# Antibody Fv against a *Shewanella* STAS domain: mutation notes

The target was a STAS domain-containing protein from *Shewanella*. The chosen site is chemically mixed: acidic and basic side chains sit close to greasy ones, and exposed strand backbone lies beside loops and a chain end. A binder has to match charge with opposite charge, satisfy the polar backbone and still cover the hydrophobic spots. The binder was an antibody Fv, with heavy chain HC and light chain LC. Every structure and every binding effect described here was computed, not measured.

Target sequence: MTDQTIKLDSELTIRNIQPIFARLSELLTHDKLLHIDVSQLSRVDTAGAQLLYLFSQTCNARSLKVEWQGGQPELRSNLKSLGIVIPELQSDTQEKML

Starting design: VH: QVQLQESGPGLVAPSQSLSITCTVSGFSLTKFNVNWVRQPPGKGLEWLGMISYSGGTTYNSALKSRLSISKDNSKSQVFLKMNSLHTDDTARYYCARRLYRYLLYWGQGTTLTVSS VL: DIVLTQSPASLSASVGETVTITCRASGNIGVYLAWYQQKQGKSPQLLVYYTNDLLDGVPSRFSGSGSGTQYSLKINSLQPDDFGSYYCQHKFGDVITFGGGTKLEIK

This is the structural model for those sequences.
Amino acid sequence: MTDQTIKLDSELTIRNIQPIFARLSELLTHDKLLHIDVSQLSRVDTAGAQLLYLFSQTCNARSLKVEWQGGQPELRSNLKSLGIVIPELQSDTQEKML
Amino acid sequence: QVQLQESGPGLVAPSQSLSITCTVSGFSLTKFNVNWVRQPPGKGLEWLGMISYSGGTTYNSALKSRLSISKDNSKSQVFLKMNSLHTDDTARYYCARRLYRYLLYWGQGTTLTVSS
Amino acid sequence: DIVLTQSPASLSASVGETVTITCRASGNIGVYLAWYQQKQGKSPQLLVYYTNDLLDGVPSRFSGSGSGTQYSLKINSLQPDDFGSYYCQHKFGDVITFGGGTKLEIK
Repeated sequence: MTDQTIKLDSELTIRNIQPIFARLSELLTHDKLLHIDVSQLSRVDTAGAQLLYLFSQTCNARSLKVEWQGGQPELRSNLKSLGIVIPELQSDTQEKML
Repeated sequence: QVQLQESGPGLVAPSQSLSITCTVSGFSLTKFNVNWVRQPPGKGLEWLGMISYSGGTTYNSALKSRLSISKDNSKSQVFLKMNSLHTDDTARYYCARRLYRYLLYWGQGTTLTVSS
Repeated sequence: DIVLTQSPASLSASVGETVTITCRASGNIGVYLAWYQQKQGKSPQLLVYYTNDLLDGVPSRFSGSGSGTQYSLKINSLQPDDFGSYYCQHKFGDVITFGGGTKLEIK
């Protein structure tokens, strides 16, 4: 099974959401394991948080396999303050090891 | 070669405290979480809790008042402590490391018997 | 928290038979269900992950299926080595939940 990785930059906000939305939407038609690397993502506004939540929920509804990687403490705090729960981003995550 | 190995006292009286040590090799406790699972004789698996690579802990809500998980990164050891033991705490205790959402690497387990 | 309910709690079958065990989740868990096999006296072993992906080395006579809240593990042409206990598992946040188990015994 071939993995596919998307790496987000430091910011996901209304200012940059459109190209990120488009890229995430393209992944919704695949049946591969998706790795969503948020290790550098630290700044998220309400729009960004809602996009991540909607993506997570849509993946679940379509039975897509998603593993989140690298949620920083700042990101987790920001999502919590916005009332968004993405379970795999609420705790420390491990790096992939060979 | 990821390995986990549990060690504990074997037999403990009711109302006493349990301390079990999980010694790990083949990975760093500064990069991976460790989970504890127990299994009473002839019964199913019960998750007890975890300690994250950063030292954060989460416990089974039914047991959290009696559980404490800690670690020593430099010694590659994780510690499970449980207070106020009952005979119902008799079980085989495992430590395990996950890959993604699943427990891939398990220790052999150590048996605790709580008996007067 | 998600609760996983396995059925049956125990099952007797003969070598060569096909059996199915089920796991029902109290809420939608998507593809994120695993199955473990535990032979008597040994540690649990991951068998199936992401609902239907077999861990390397697991015989193809094992298959997982399901979605939403209903999941099954099917074992075709039972072999003597397949008898033991089976557990489903899900992880929500930090919390790991196991089903109650299904003991598969030789008839």

Numbering is sequential along each chain, not an antibody scheme. In the starting model, HC Arg101 formed salt bridges with target Glu67 and Glu88, LC Tyr32 hydrogen-bonded to the backbone of Leu64 and Val66, and HC Ser52 and Ser54 hydrogen-bonded to Asp92. Each candidate below was made from the parent, meaning the best design so far.

## Candidate 1: LC Asn52→Asp with LC Phe92→Gln

This pair, in CDR-L2 and CDR-L3, was predicted to leave binding about the same, so the starting design stayed the parent. Residue 52 touched target Lys65 only lightly before and after, and Gln92 still lay against Pro87, as Phe92 had. New hydrogen bonds from HC Arg98 and LC Lys91 to Gln90 brought no predicted gain. Asp52 probably sat too loosely against Lys65 for its charge to matter.

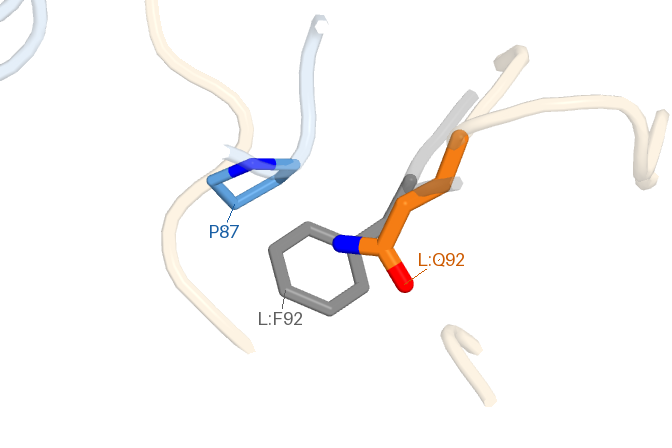
LC Phe92→Gln beside target Pro87, with the old side chain gray, the new one orange and the target blue. The close-ups each come from a single predicted structure, whose polar contacts are dashed; some don't hold up in repeat predictions, and the text doesn't count them.

## Candidate 2: HC Ser54→His

The CDR-H2 mutation HC Ser54→His was predicted to make no real difference to binding, and the parent was kept. Ser54 hydrogen-bonded to target Asp92. His54 kept that bond and added contact with the same residue. The larger ring seems to have found little new surface, since it met only a residue already engaged.

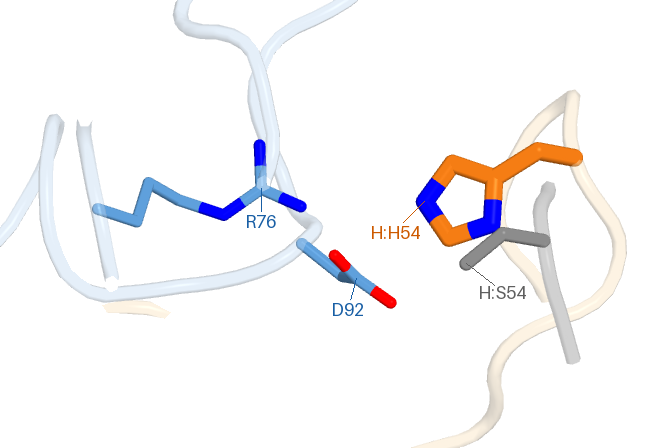
HC Ser54→His near target Arg76 and Asp92.

## Candidate 3: HC Arg98→Lys with LC Val31→Ser

Together, these CDR-H3 and CDR-L1 mutations were predicted to impair binding severely, and neither was carried forward. In the parent, Arg98 only grazed target Asp92 and Gln94, while Val31 lay against Ser63 and Lys65. The model found no reliable placement for the new pair. Serine is smaller and more polar than valine, which may have cost packing, but those modest contacts do not explain so large a drop, and the two effects were not separated.

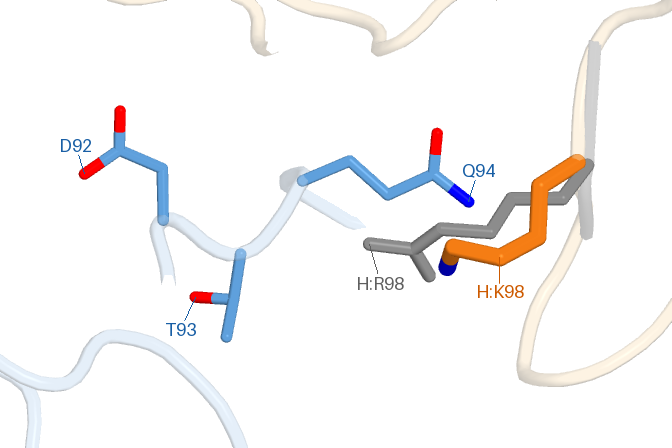
HC Arg98→Lys laid onto the parent's pose, near target Asp92, Thr93 and Gln94.

## Candidate 4: HC Ser54→Lys

With HC Ser54→Lys, predicted binding was again about level with the parent, which stayed in place. The serine's hydrogen bond to target Asp92 disappeared, and Lys54 came only lightly near Gln72. Despite its opposite charge, the lysine was not modelled pairing with Asp92. The level result suggests that the lost hydrogen bond had contributed little.

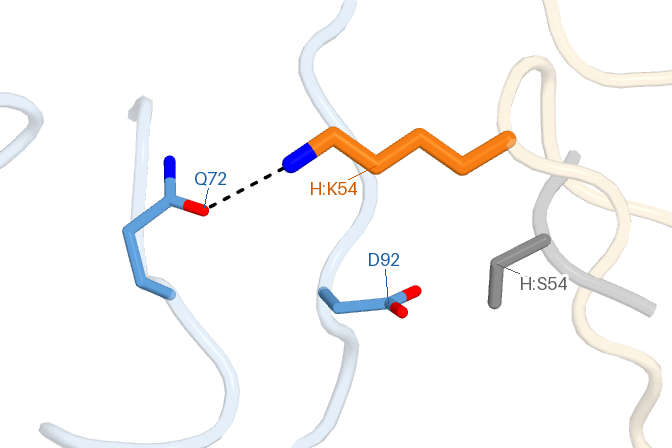
HC Ser54→Lys near target Gln72 and Asp92.

## Candidate 5: HC Tyr53→Asn with LC Gly30→Tyr

This combination of a CDR-H2 and a CDR-L1 mutation was predicted to improve binding, and both entered the parent. Tyr53 had lain against target Asp92 and Thr93; the smaller Asn53 touched them only lightly. On the light chain, Gly30 had made no lasting contact, whereas Tyr30 lay against Asn60 in a helix. LC Val31 lost its contact with Ser63. The added tyrosine surface may have helped, but the pair was never split, so neither mutation can claim the gain.

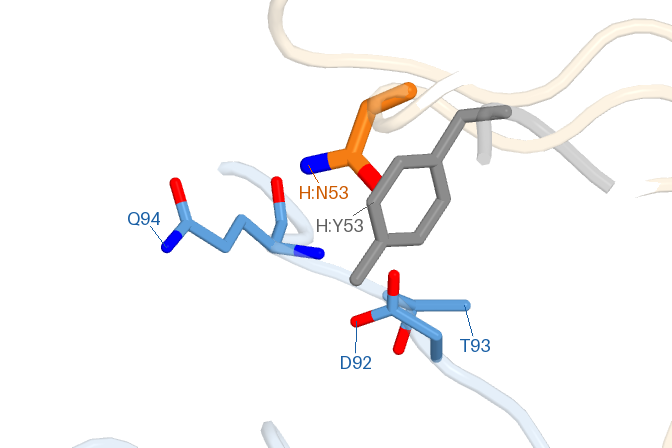
HC Tyr53→Asn near target Asp92, Thr93 and Gln94.

## Candidate 6: LC Tyr32→Phe with LC Tyr50→Lys

Changing these two light-chain tyrosines was predicted to impair binding severely, so the parent was unchanged. Tyr32 had hydrogen-bonded to the backbone of target Leu64 and Val66. Tyr50, in CDR-L2, had covered Leu33, Lys65 and Glu67 and hydrogen-bonded to Glu67. The variant had no dependable modelled pose. Phenylalanine lacks the hydroxyl needed for Tyr32's hydrogen bonds, a likely part of the loss, though the lysine's share is unknown.

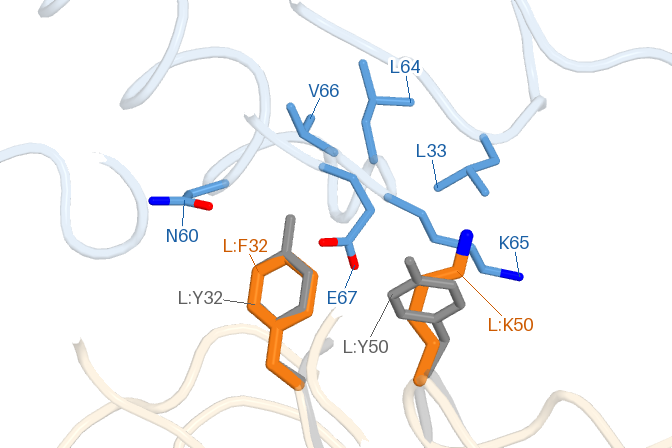
LC Tyr32→Phe and LC Tyr50→Lys laid onto the parent's pose, near target Leu64, Lys65, Val66 and Glu67.

## Candidate 7: HC Asn33→Asp with HC Arg101→Glu

These CDR-H1 and CDR-H3 mutations were predicted to impair binding by a wide margin, and the parent stood. Asn33 had touched target Asp92 lightly. Arg101 had paired with Glu67 and Glu88 and hydrogen-bonded to the backbone of Val66. No trustworthy pose emerged for the variant. Both mutations placed an acid where the target is acidic, so charge repulsion is a plausible cause, with the shares unresolved.

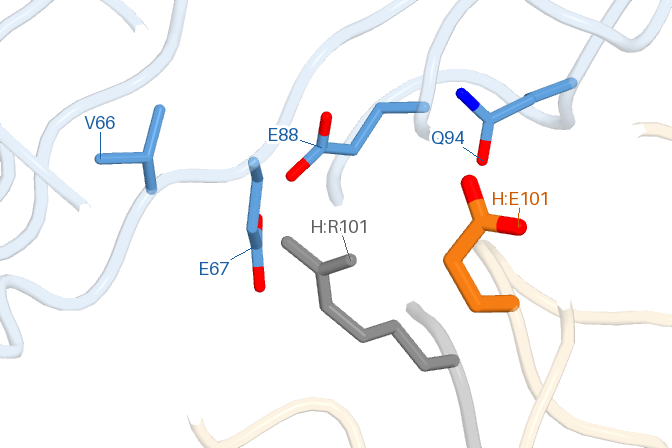
HC Arg101→Glu near target Val66, Glu67, Glu88 and Gln94.

## Candidate 8: LC Lys91→Tyr

The single CDR-L3 mutation LC Lys91→Tyr was predicted to impair binding, and it was dropped. Lys91 had formed a salt bridge with target Glu88, while Tyr91 made no lasting contact. LC Val31 regained contact with Ser63, but this did not make up the difference. Loss of the positive charge opposite Glu88 is the simplest explanation.

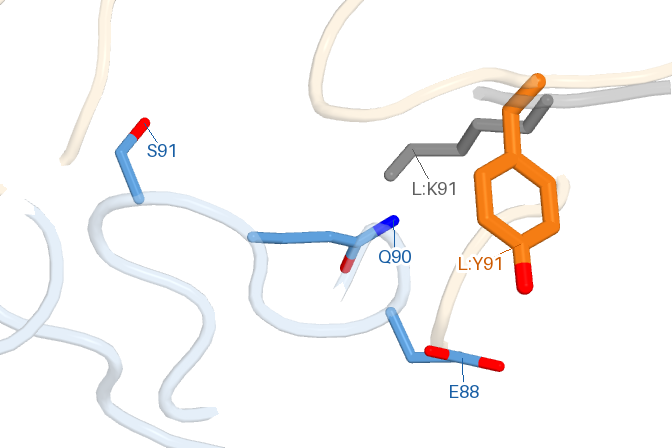
LC Lys91→Tyr near target Glu88, Gln90 and Ser91.

## Candidate 9: LC Val31→Ala with LC Tyr32→Ser

Shrinking these neighboring CDR-L1 residues was predicted to impair binding severely; the parent was retained. Val31 had rested against target Lys65, and Tyr32 had bonded to the backbone of Leu64 and Val66. The model could not place the altered loop with confidence. Both replacements are smaller, so lost reach and packing probably mattered, but the pair does not show which loss weighed more.

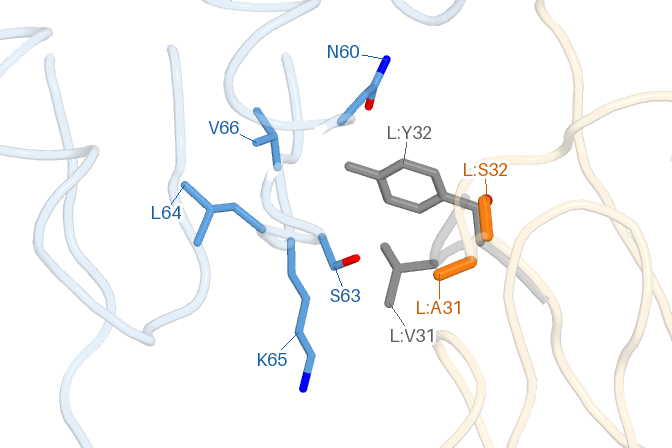
LC Val31→Ala and LC Tyr32→Ser laid onto the parent's pose, near target Ser63, Leu64, Lys65 and Val66.

## Candidate 10: HC Arg101→Glu with LC Asp94→Asn

HC Arg101→Glu, now joined by a CDR-L3 mutation, was predicted to impair binding severely, and the parent did not change. Arg101 had again held target Glu67, Glu88 and the Val66 backbone, while LC Asp94 only brushed Gln90. The variant lacked a reliable pose. Reversing the charge at 101 is the likelier cause, given how little Asp94 touched, although the pair leaves some doubt.

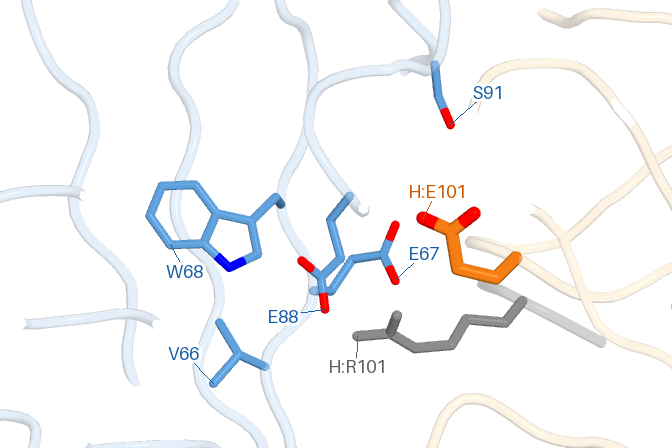
HC Arg101→Glu near target Val66, Glu67 and Glu88.

## Candidate 11: HC Ser54→Tyr

HC Ser54→Tyr was predicted to improve binding, and it joined the parent beside HC Asn53 and LC Tyr30. In this parent, Ser54 had no lasting target contact. Tyr54 lay against Gln72, Pro73 and Ser91, and the backbone of HC Tyr100 gained a hydrogen bond to Gln94. A large aromatic side chain probably covered surface that serine could not reach.

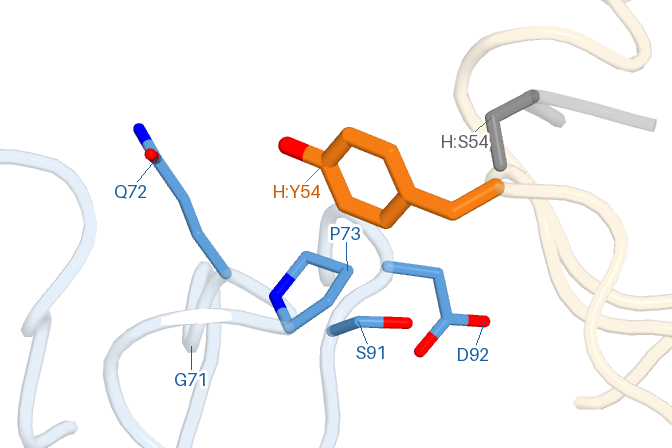
HC Ser54→Tyr near target Gln72, Pro73 and Ser91.

## Candidate 12: LC Phe92→Arg with LC Asp94→Tyr

This CDR-L3 pair was predicted to improve binding, and both mutations were carried forward. Phe92 had lain against target Pro87; Arg92 touched Pro87 and Glu88 only lightly. Asp94 gave up a salt bridge with Arg76, while Tyr94 covered Gln90 and hydrogen-bonded to both the side chain and the backbone of Ser91. HC Arg98 also moved into contact with Gln90. Tyr94's broader contacts may have outweighed the lost salt bridge, but the mutations were not tested apart.

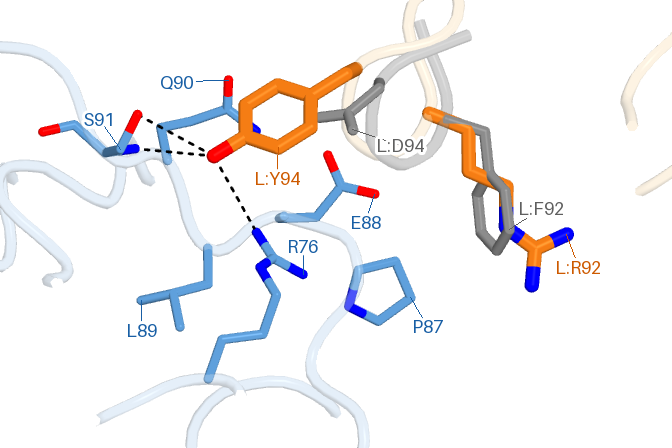
LC Phe92→Arg and LC Asp94→Tyr near target Arg76, Pro87, Glu88, Gln90 and Ser91.

## Candidate 13: LC Tyr32→His with LC Tyr49→Phe

These mutations, in CDR-L1 and the framework, were predicted to impair binding severely, leaving the parent as it was. Tyr32's hydrogen bonds to the backbone of target Leu64 and Val66 gave way to light touches from His32. Phe49 kept its contact with Met97 but lost Met1. Elsewhere, HC Asn33 lost a hydrogen bond to Asp92, and LC Asn52 gained one to Lys65. The loss of Tyr32's hydrogen bonds is a reasonable suspect, though Tyr49 changed too.

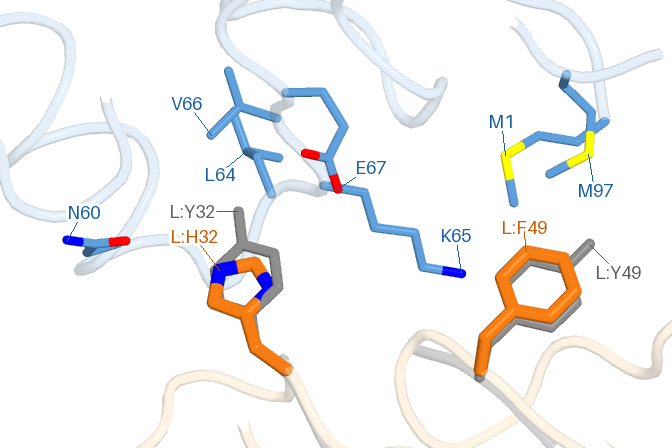
LC Tyr32→His and LC Tyr49→Phe near target Met1, Leu64, Val66 and Met97.

## Candidate 14: HC Arg98→Glu with LC Tyr94→Pro

This CDR-H3 and CDR-L3 pair was predicted to impair binding, and the parent was kept. Arg98 had paired with target Asp92, hydrogen-bonded to Gln94 and covered Gln90; Glu98 only skimmed Gln94. Pro94 still met Ser91 but lost Tyr94's hydrogen bonds there. The whole pose shifted, and a new salt bridge from HC Lys31 to Glu95 did not compensate. An acid facing Asp92 is unfavorable on charge grounds, but the shift and the second mutation blur the cause.

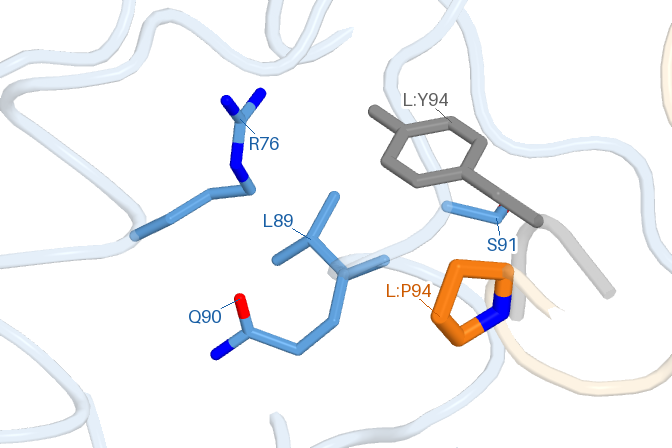
LC Tyr94→Pro near target Arg76, Gln90 and Ser91.

## Candidate 15: HC Arg101→Ala with LC Tyr32→Asn

Replacing these two residues was predicted to impair binding severely, and neither mutation was kept. Arg101 had held target Glu67, Glu88 and the Val66 backbone; Tyr32 had held the backbone of Leu64 and Val66. The model gave no secure pose. Alanine removes the charge at 101 without reversing it, so the lost attraction may be enough to hurt, though Tyr32 changed as well.

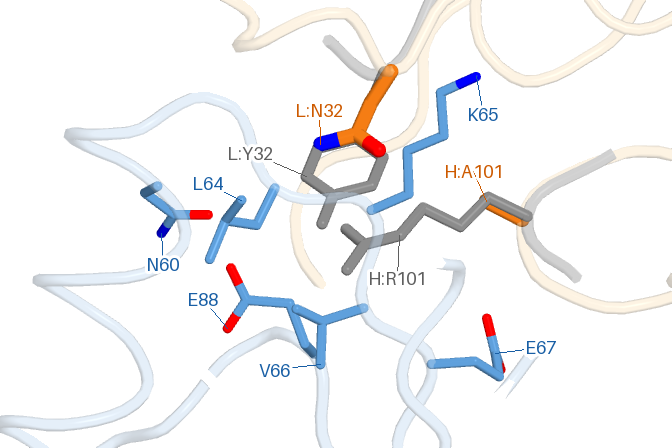
HC Arg101→Ala and LC Tyr32→Asn near target Leu64, Val66, Glu67 and Glu88.

## Candidate 16: LC Leu55→Met

LC Leu55→Met, in CDR-L2, was predicted to hold binding level, so the parent was not replaced. Leu55 and Met55 both lay against target Met97. The two side chains are similarly hydrophobic, which fits the unchanged result.

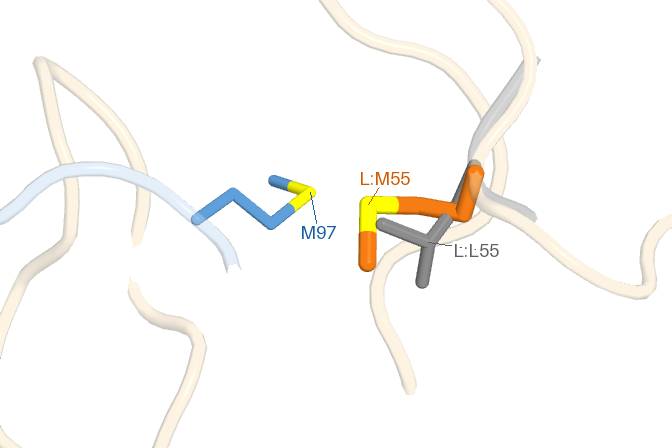
LC Leu55→Met beside target Met97.

## Candidate 17: LC Asn52→Asp with LC Leu55→Met

Combining these CDR-L2 mutations was also predicted to leave binding essentially unchanged, and the parent remained. Neither Asn52 nor Asp52 made a lasting contact, and Met55 stayed against target Met97. LC Tyr49 lost its contact with Met1 at no clear predicted cost. The pair offered little new chemistry at the interface.

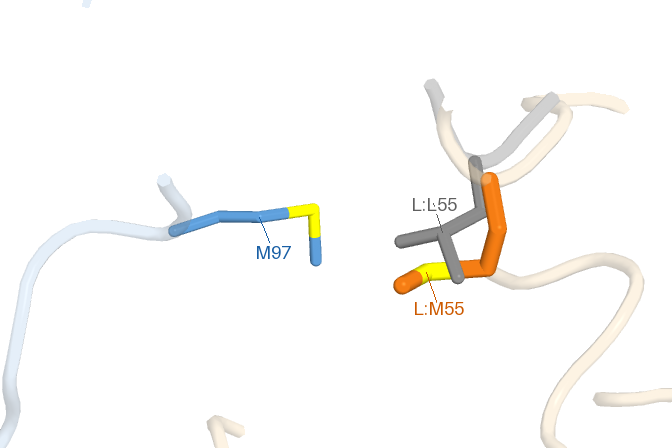
LC Leu55→Met, from the pair with LC Asn52→Asp, beside target Met97.

## Candidate 18: LC Asn52→Asp

On its own, LC Asn52→Asp was predicted to give binding no better or worse than the parent's, which was retained. Asp52 touched target Lys65 only lightly. The contact of LC Tyr49 with Met1 and a backbone hydrogen bond between LC Gly93 and Pro87 were lost. The opposite charge near Lys65 apparently had too little contact to matter.

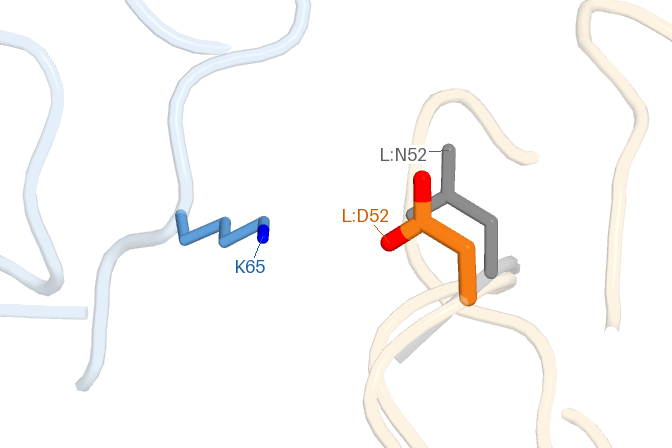
LC Asn52→Asp near target Lys65.

## The resulting design

The best design was the parent from candidate 12, carrying HC Tyr53→Asn, HC Ser54→Tyr, LC Gly30→Tyr, LC Phe92→Arg and LC Asp94→Tyr. It was predicted to improve binding greatly over the starting design, with a confidently modelled interface.

Final design: VH: QVQLQESGPGLVAPSQSLSITCTVSGFSLTKFNVNWVRQPPGKGLEWLGMISNYGGTTYNSALKSRLSISKDNSKSQVFLKMNSLHTDDTARYYCARRLYRYLLYWGQGTTLTVSS VL: DIVLTQSPASLSASVGETVTITCRASGNIYVYLAWYQQKQGKSPQLLVYYTNDLLDGVPSRFSGSGSGTQYSLKINSLQPDDFGSYYCQHKRGYVITFGGGTKLEIK

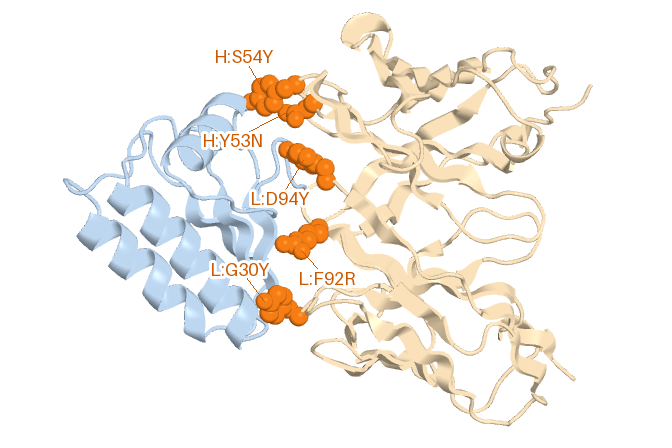
The whole final complex, with the target pale blue, the binder pale orange and the side chains changed from the start shown as orange spheres.

## What this target wants from a binder

The predictions favor a positive side chain facing the acidic patch. HC Arg101 meets target Glu67 and Glu88, and every variant with glutamate or alanine there fell sharply, though always alongside a second mutation. LC Lys91 is the cleaner case, since changing it alone to tyrosine was unfavorable. HC Arg98, near Asp92, is best kept on present evidence, with the doubt that both replacements came in pairs.

They also favor tyrosine at LC 32, where it reaches the backbone of Leu64 and Val66. Phenylalanine, serine, histidine and asparagine all accompanied large predicted losses, again never alone. LC Tyr50 merits similar caution.

At HC 54, a large aromatic that reaches Pro73 and Ser91 is favored; histidine and lysine brought no gain in an earlier parent. HC Asn53 with LC Tyr30, and LC Arg92 with LC Tyr94, are supported as pairs only. LC 52 and 55 tolerated the conservative changes tried, so they offer little leverage. Above all, the predictions advise against placing acids opposite Glu67, Glu88 or Asp92, and against trimming the side chains that hold the strand backbone.